Scientist: The target is a pentapeptide repeat-containing protein from Pseudomonadota, and the binder is a minibinder of 72 residues.
Target sequence: MPRRRPALADLANADLSGADLTGAKLARADLRHANLTGAKLTSADLDGARMSTAFMGGTRLEGASLRGTDLSFVRAAKARFDRSDMTAATLEKALLKGASFQDARFINTDLMEAKFYEADLERAVMDGVQLRFAVFQDAWMKDCRGCPTHWQNGDTVWQTEERERQRNQ
Starting binder sequence: MAKLLQEPGSPYVKQMIEAFKEILEDARSDPDPKLKEYFIAKAKEYIREFIEFLEKNNYPQEYIDELKGLLE

Predicted starting complex, target first:
């Protein structure tokens, strides 16, 4: 690990459920496996943070900076990412059911196998994203720039049929 | 300022163990053979990281043993 990580950034496995971390300076923090359920991270700086496998159900991240952040395998149902910046972040295998991404930015973001069931992507921007096997069933994409429009506003019959066909092979 | 150590036997550790079981099961069911291998390896890496944390902080051995079982 680079020696430039500050000691205050070591929050791996921390129980931060319900914590008020509004505006927190958590750039490059180690939050792997942390419990952030219901935490308030509104406007926090999480650039380069490591948050893989964190519990993030209902976490408030409105306006957070998540540039280069590792959000792989997060369990983030109903989390609120409105106006967040996820440029260069990775959300591989993230569980995002019912999460809100209004006005969020996904620039060069890795969304491989991310699950956006029932997510709100209204006015989000997606540019240069990796979407292989990502799921957008029932996602709301009104005014989303660069979203996969085939999945807009509803169940994607093609995706459902393709998954069933692959399971039968 | 974290309050992690105030509840060493909290339901959090058990919840993380269940999450790793689900993550690993999901990875093993991936229909794409290349992604299956990739995500299994990533899941096991995360499990090993968590095991190391539990060992370093003297959490009950029963949790550690359960997680080690998932690596097989």
């Amino acid at each position: 690990m680079p020696r430039r990580r500050p000691a205050l950034a070591d929050l791996a496995n921390a129980d931060l459920s319900g914590a008020d971390l509004t505006g927190a300076k958590l750039a490059r923090a180690d939050l792997r496996h942390a419990n952030l359920t219901g935490a308030k991270l509104t406007s926090a700086d999480l650039d380069g943070a490591r948050m893989s496998t964190a519990f993030m159900g209902g976490t408030r991240l409105e306006g957070a900076s998540l540039r280069g952040t590792d959000l792989s395998f997060v369990r983030a149902a109903k989390a609120r990412f409105d106006r967040s910046d996820m440029t260069a972040a990775t959300l591989e295998k993230a569980l995002l059911k019912g999460a809100s991404f209004q006005d969020a930015r996904f620039i060069n973001t890795d969304l491989m196998e991310a699950k956006f069931y029932e997510a709100d992507l209204e006015r989000a921007v997606m540019d240069g994203v990796q979407l292989r096997f990502a799921v957008f069933q029932d996602a709301w994409m009104k005014d989303c720039r660069g979203c996969p429009t085939h999945w807009q506003n509803g169940d994607t019959v093609w995706q459902t049929e393709e998954r069933e066909r692959q399971r039968n092979q | 300022m974290a309050k992690l150590l105030q509840e060493p036997g909290s339901p959090y550790v058990k919840q993380m163990i269940e999450a790793f079981k689900e993550i690993l099961e999901d990875a093993r069911s991936d229909p794409d053979p290349k992604l299956k291998e990739y995500f299994i390896a990533k899941a096991k890496e995360y499990i090993r990281e968590f095991i190391e944390f539990l060992e370093k902080n003297n959490y009950p051995q029963e949790y550690i043993d359960e997680l080690k079982g998932l690596l097989e």
No binding has been measured for anything discussed here; the structures and the effects are all computed. The first mutant carries two substitutions, Y12E and I23D, both on the binder's helix 1. Y12 packs against the target's N13, N35 and F55 and its side chain hydrogen-bonds to the backbone of H33, while I23 packs on the target's F73. What happens when both become acidic?

Colleague: The double mutant is predicted to impair binding severely, so the reference remains the starting design. The model no longer places the binder reliably, so neither E12 nor D23 has contacts worth reading. A likely reason is that negative charge replaces an aromatic and an aliphatic side chain where they meet aromatic target residues. The two substitutions come together, so the loss can't be divided between them.

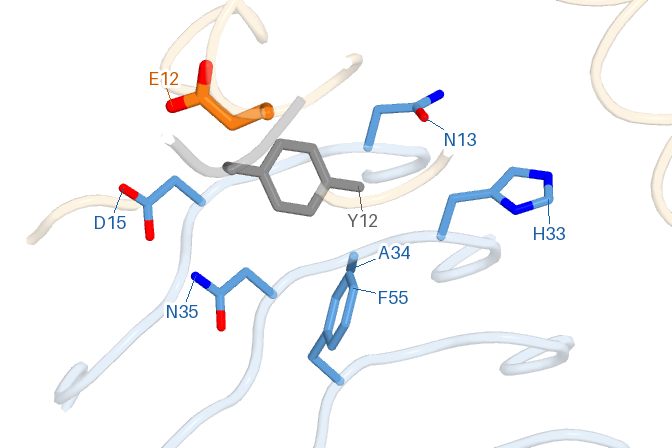
Close-up of Y12E, with the old side chain in gray, the new one in orange and the target's N13, D15, H33, A34, N35 and F55 in blue. Each close-up shows one of several predicted models, with close polar atoms joined by dashes; a bond that most other predictions lack is treated as absent in the text.

Scientist: Next is F53E, near the end of helix 2. F53 in the reference packs on just one target residue, N13. Does a single contact matter much?

Colleague: By the score it does: the F53E mutant is far inferior to the reference, which stays unchanged. Again the predicted pose is too uncertain to assign E53 any contacts. Presumably a charged side chain can't replace the large nonpolar surface of phenylalanine here, though this mutant alone doesn't say whether charge or lost aromatic bulk does the harm.

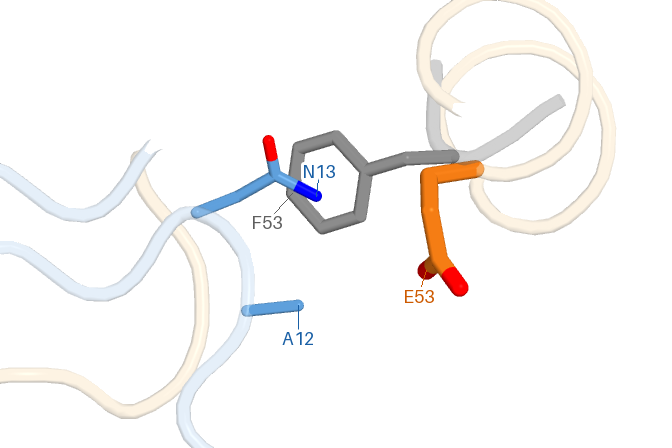
Close-up of F53E with the target's A12 and N13.

Scientist: Now the binder's N-terminal loop. L4 packs on the target's A14, and the substitution is L4Q, which trades a nonpolar side chain for a polar one of similar size. Is that contact worth keeping?

Colleague: The score barely separates this mutant from the reference, and L4 is retained. Q4 makes no lasting contact with the target. Two contacts on helix 2 also disappear from the model, Y38 with the target's E92 and F39 with its M112, yet the prediction hardly moves. The L4 contact probably contributes little, as one small nonpolar contact at the edge of the interface might.

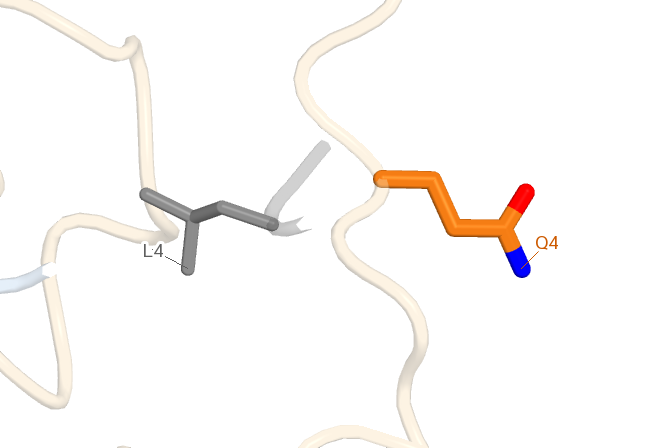
Close-up of L4Q, with the old binder laid onto the new pose and no target residue close enough to be drawn.

Scientist: The next mutant pairs F39H with Y46S, both on helix 2. F39 touches the target's F73, E92, K93, M112 and E113, and Y46 packs on S52, T53 and F73. Can smaller, more polar side chains serve there?

Colleague: Not according to the model. The pair underperforms the reference in silico by a wide margin and is dropped. Neither H39 nor S46 can be given trustworthy contacts, because the predicted pose is itself in doubt. The likely cause is the loss of aromatic surface facing F73, which both old residues touch, but the pair doesn't show which substitution costs more.

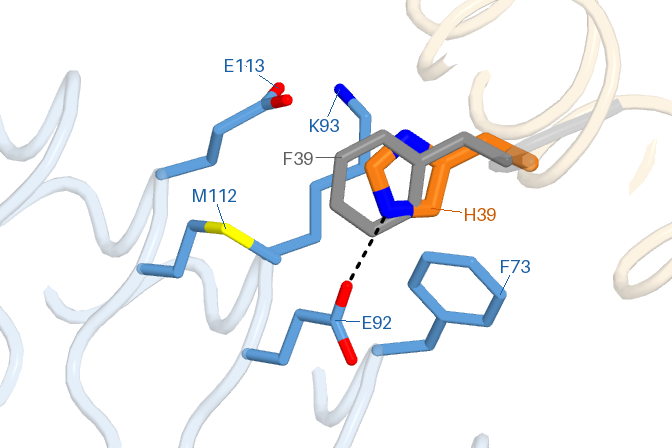
Close-up of F39H with the target's F73, E92, K93, M112 and E113.

Scientist: Then take F39 alone. F39V keeps the position nonpolar but makes the side chain smaller and removes the ring. The old contacts are the same five target residues. Is being nonpolar enough?

Colleague: It isn't: F39V by itself is predicted to bind much worse, and F39 stays in the reference. V39 has no dependable contacts, since the model loses confidence in the whole arrangement. Because valine is also nonpolar, the inference is that this site needs the size or the aromatic ring of phenylalanine.

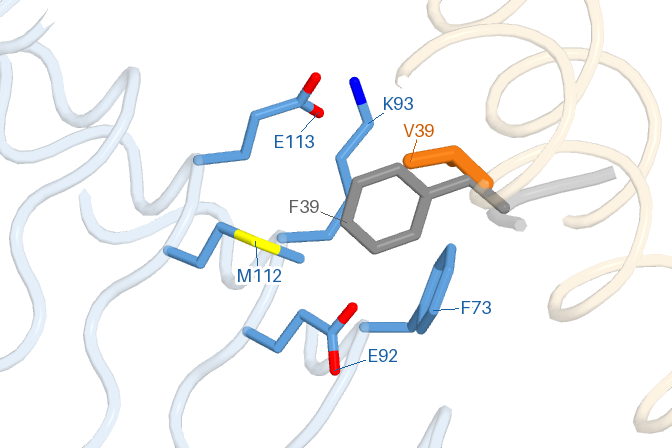
Close-up of F39V with the target's F73, E92, K93, M112 and E113.

Scientist: The same question applies at position 53. F53V removes the ring without adding charge, and the old residue packs on the target's N13. How does valine do?

Colleague: It is predicted to impair binding, plainly but less drastically than F53E did, so F53 is kept. V53 still packs on N13. A smaller side chain probably covers less of the target even when it reaches the same residue. Taken together, the two mutants suggest that position 53 favors a large nonpolar side chain and tolerates acid least.

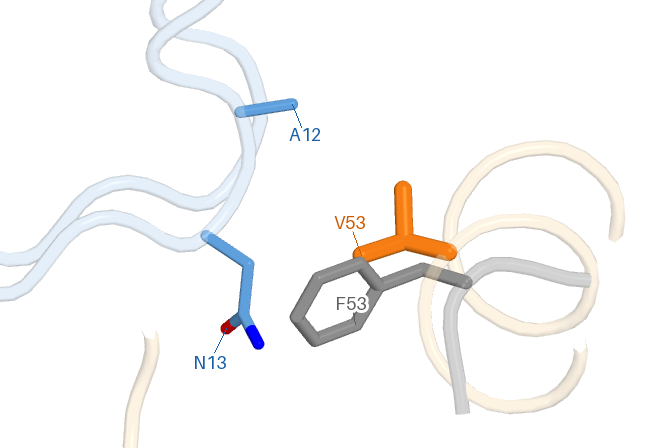
Close-up of F53V with the target's A12 and N13.

Scientist: On helix 1, M16 packs on the target's H33 and F55. The substitution M16L swaps one nonpolar side chain for another of similar size. Should that be neutral?

Colleague: One might expect so, yet the mutant is inferior by the score, and M16 stays. L16 touches the same two target residues, H33 and F55. The one listed loss is elsewhere, where F39 no longer reaches M112. That same loss accompanied L4Q without a clear penalty, so the contacts don't really explain this result. Leucine's branched, less flexible shape may fit less well, but that is a guess.

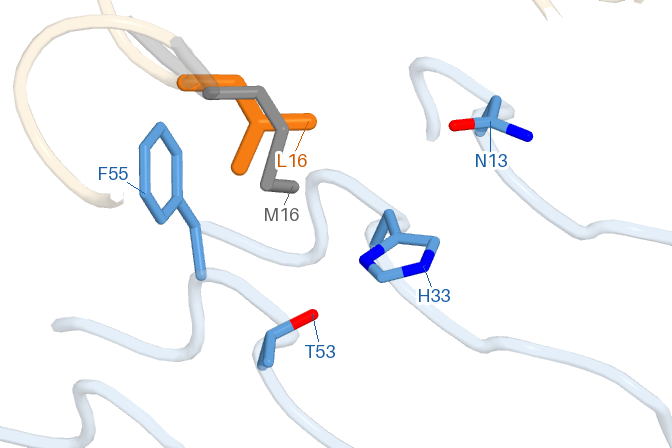
Close-up of M16L with the target's N13, H33, T53 and F55.

Scientist: Another pair: Q6Y in the N-terminal loop and I23M on helix 1. Q6 has no steady contact with the target, and I23 packs on F73. What does the model make of them together?

Colleague: The pair is predicted to improve binding, and this mutant becomes the new reference. The side chain of Y6 hydrogen-bonds to the backbone of the target's H33 and packs on N35, while M23 packs on T53 as well as F73. Larger side chains at both positions plausibly cover more of the target. How much each substitution contributes is unknown.

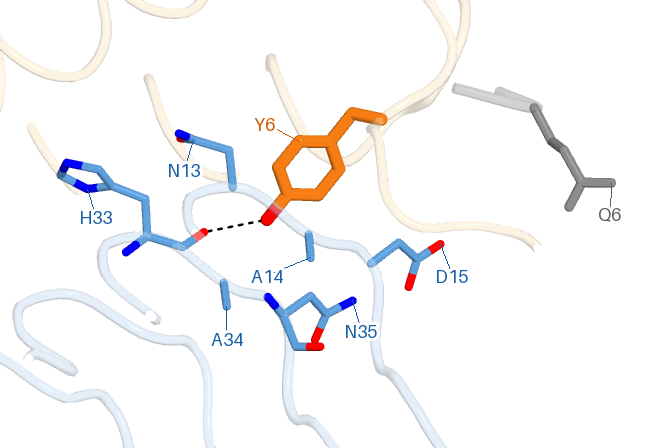
Close-up of Q6Y, with the old binder laid onto the new pose and the target's N13, A14, D15, H33, A34 and N35.

Scientist: With Y6 and M23 in place, position 16 comes up again. M16 still packs on H33 and F55, and the substitution is M16K, which puts a positive charge at the end of a long chain. Does that beat methionine?

Colleague: By a large margin: M16K outperforms the reference in silico and becomes the reference itself. K16 keeps the packing on H33 and F55 and adds side-chain hydrogen bonds to H33 and T53, including one to the T53 backbone. Elsewhere, E49 on helix 2 now packs on H33. The likely advantage is that lysine is long enough to keep the nonpolar contacts while its polar end adds hydrogen bonds, which neither methionine nor leucine offers here.

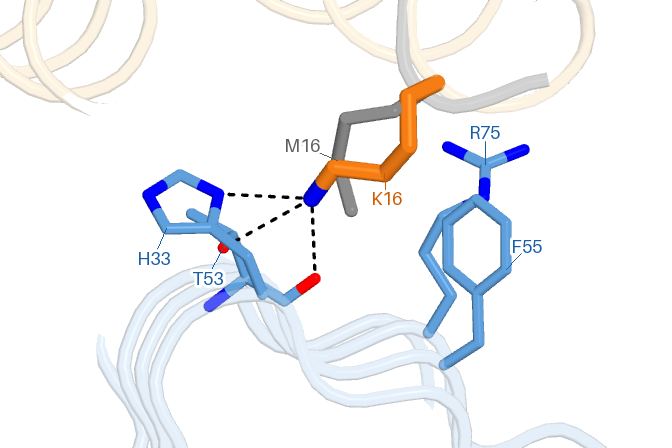
Close-up of M16K with the target's H33, T53, F55 and R75.

Scientist: Back to the N-terminal loop. K3 forms a salt bridge with the target's D10, and K3N removes the charge. Is that salt bridge carrying weight?

Colleague: Apparently not much. The mutant scores about level with the reference, and K3 is retained. N3 makes no steady contact with the target, so the salt bridge is lost at little predicted cost. Salt bridges exposed to water often add little, which may be the case here.

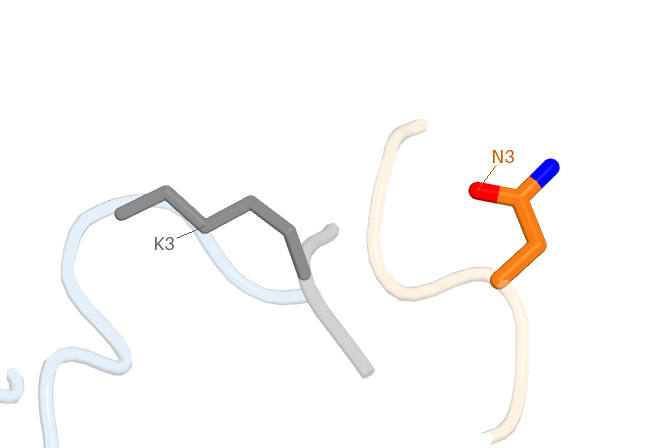
Close-up of K3N, with the old binder laid onto the new pose and no target residue close enough to be drawn.

Scientist: L4 gets a second look in this newer reference, where it only grazes the target's N13, A14 and D15. The substitution is L4F. Would an aromatic ring find something to hold?

Colleague: The ring finds nothing: F4 has no steady target contact, and the prediction is essentially unchanged, so L4 stays. Since Q4 was also close to neutral, this position seems to sit too far out for its chemistry to matter much.

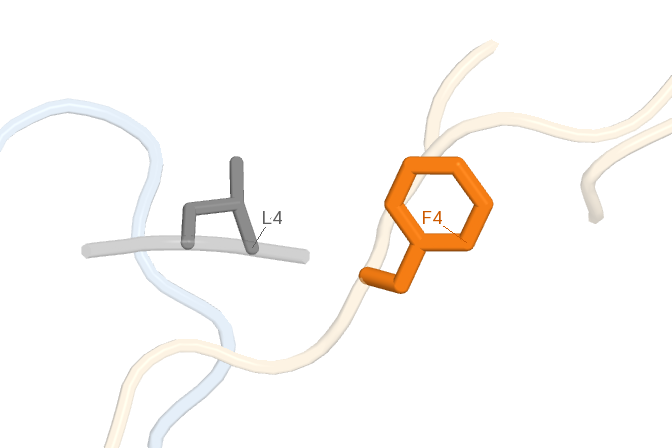
Close-up of L4F, with the old binder laid onto the new pose and no target residue close enough to be drawn.

Scientist: Near the end of helix 1, A27 comes only marginally close to the target's K93. A27I offers a much larger nonpolar side chain. Does filling that space help?

Colleague: The predicted effect is negligible, and A27 is kept. I27 does pack on F73 and K93. Meanwhile K42 on helix 2 gains a salt bridge with E92 but gives up its packing on F73. The gains and the loss may roughly cancel, though the contacts alone can't prove it.

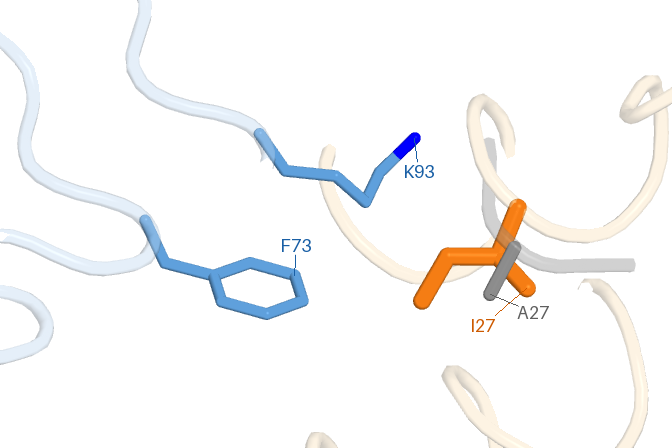
Close-up of A27I with the target's F73 and K93.

Scientist: On helix 2, A43 has no steady contact with the target. The substitution A43V is a modest increase in nonpolar size. Is it enough to register?

Colleague: It is. A43V is predicted to bind better than the reference and replaces it. V43 packs on the target's F73, and K42 gains a salt bridge with E92. Added nonpolar surface against an aromatic residue is the probable reason. The K42 salt bridge also appeared with A27I, without a clear gain, so it is a less convincing explanation.

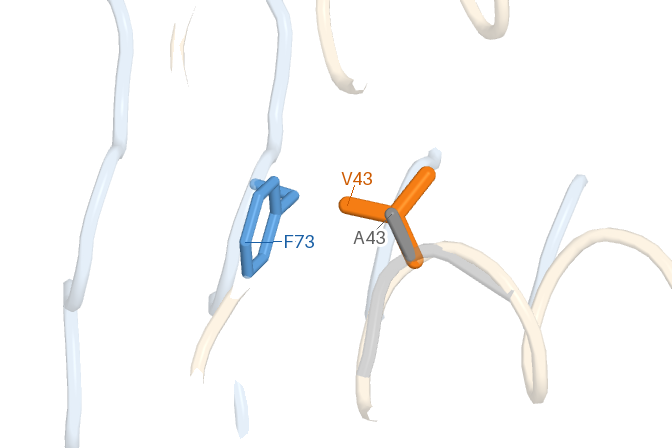
Close-up of A43V with the target's F73.

Scientist: Y6 arrived together with M23, so its own value is open. In the present reference it packs on the target's N13, D15 and N35, and its side chain hydrogen-bonds to the backbone of A14. What does Y6N do?

Colleague: It leaves the score nearly where it was, and Y6 stays in the reference. N6 packs on D15 and its side chain hydrogen-bonds to the backbone of N13. A small polar side chain can still hydrogen-bond, which may offset the lost aromatic packing. Tyrosine therefore isn't shown to be essential here.

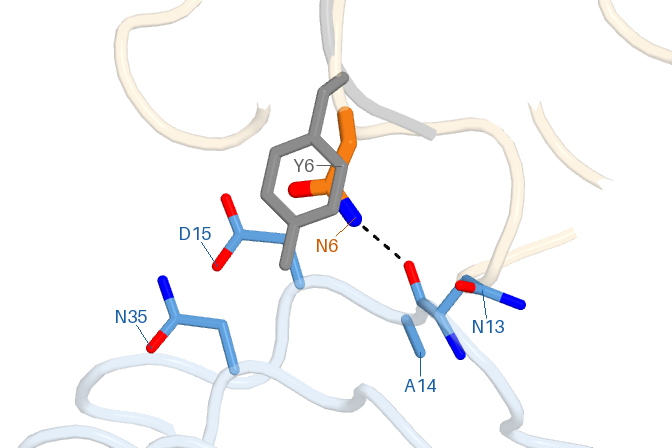
Close-up of Y6N with the target's N13, A14, D15 and N35.

Scientist: And P31Q, in the loop between the two helices? P31 has no steady contact with the target.

Colleague: This mutant is predicted to be practically equivalent to the reference, and P31 remains. Q31 makes no steady contact either, so a small effect is unsurprising: the side chain is polar, but it has no settled partner on the target.

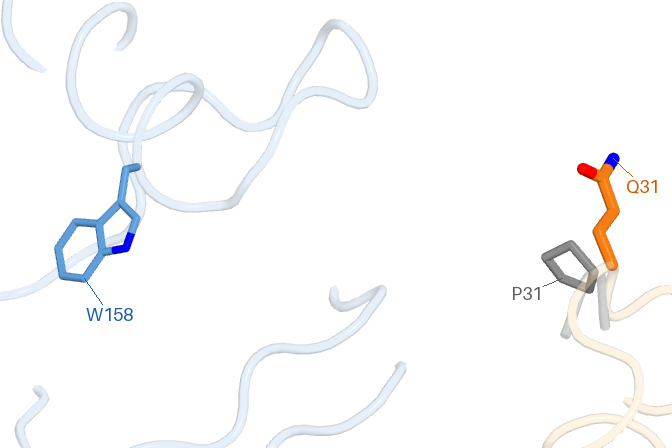
Close-up of P31Q with the target's W158.

Scientist: So which design stands at the end, and how does it compare with the start?

Colleague: It is the mutant that introduced A43V. It carries Q6Y, M16K, I23M and A43V, and is predicted to bind far better than the starting design.
Final binder sequence: MAKLLYEPGSPYVKQKIEAFKEMLEDARSDPDPKLKEYFIAKVKEYIREFIEFLEKNNYPQEYIDELKGLLE

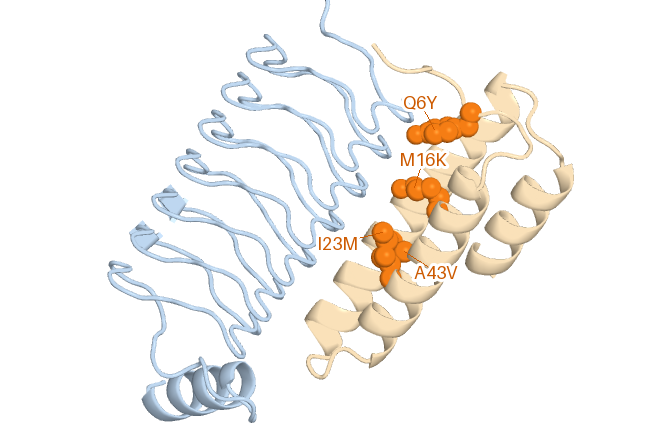
The whole final complex, with the target in pale blue, the binder in pale orange and the side chains that differ from the start shown as orange spheres.

Scientist: What does this target want from a binder, then?

Colleague: The predictions favor large nonpolar side chains on helix 2 facing the target. F39 is the clearest case, because valine alone is much worse there. F53 also matters: valine is worse and glutamate far worse. V43 does better than alanine against the target's F73. Y46 touches F73 too, but it was changed only alongside F39, so its own share is unknown.

On helix 1, position 16 favors a long side chain that combines nonpolar contact with hydrogen bonding. Lysine leads, methionine follows and leucine trails, beside the target's H33, T53 and F55. Y12 and M23 look well suited to their neighbors, but each was tested only as part of a pair.

Charge seems to belong where the target offers an opposite partner. The final model pairs E22 with R75, D26 with K93, D32 with R132, K42 with E92 and E49 with R32, although none of these binder residues was varied. D30 sits near the target's E113, a like charge that might be worth relieving, also untested.

The things to avoid are acid at position 53, loss of the large aromatic side chain at 39, and probably acid at 12 and 23 together. Positions 3, 4, 27 and 31 tolerated every substitution tried with little predicted change, and position 6 accepts tyrosine or asparagine about equally, so they look like poor places to seek large gains.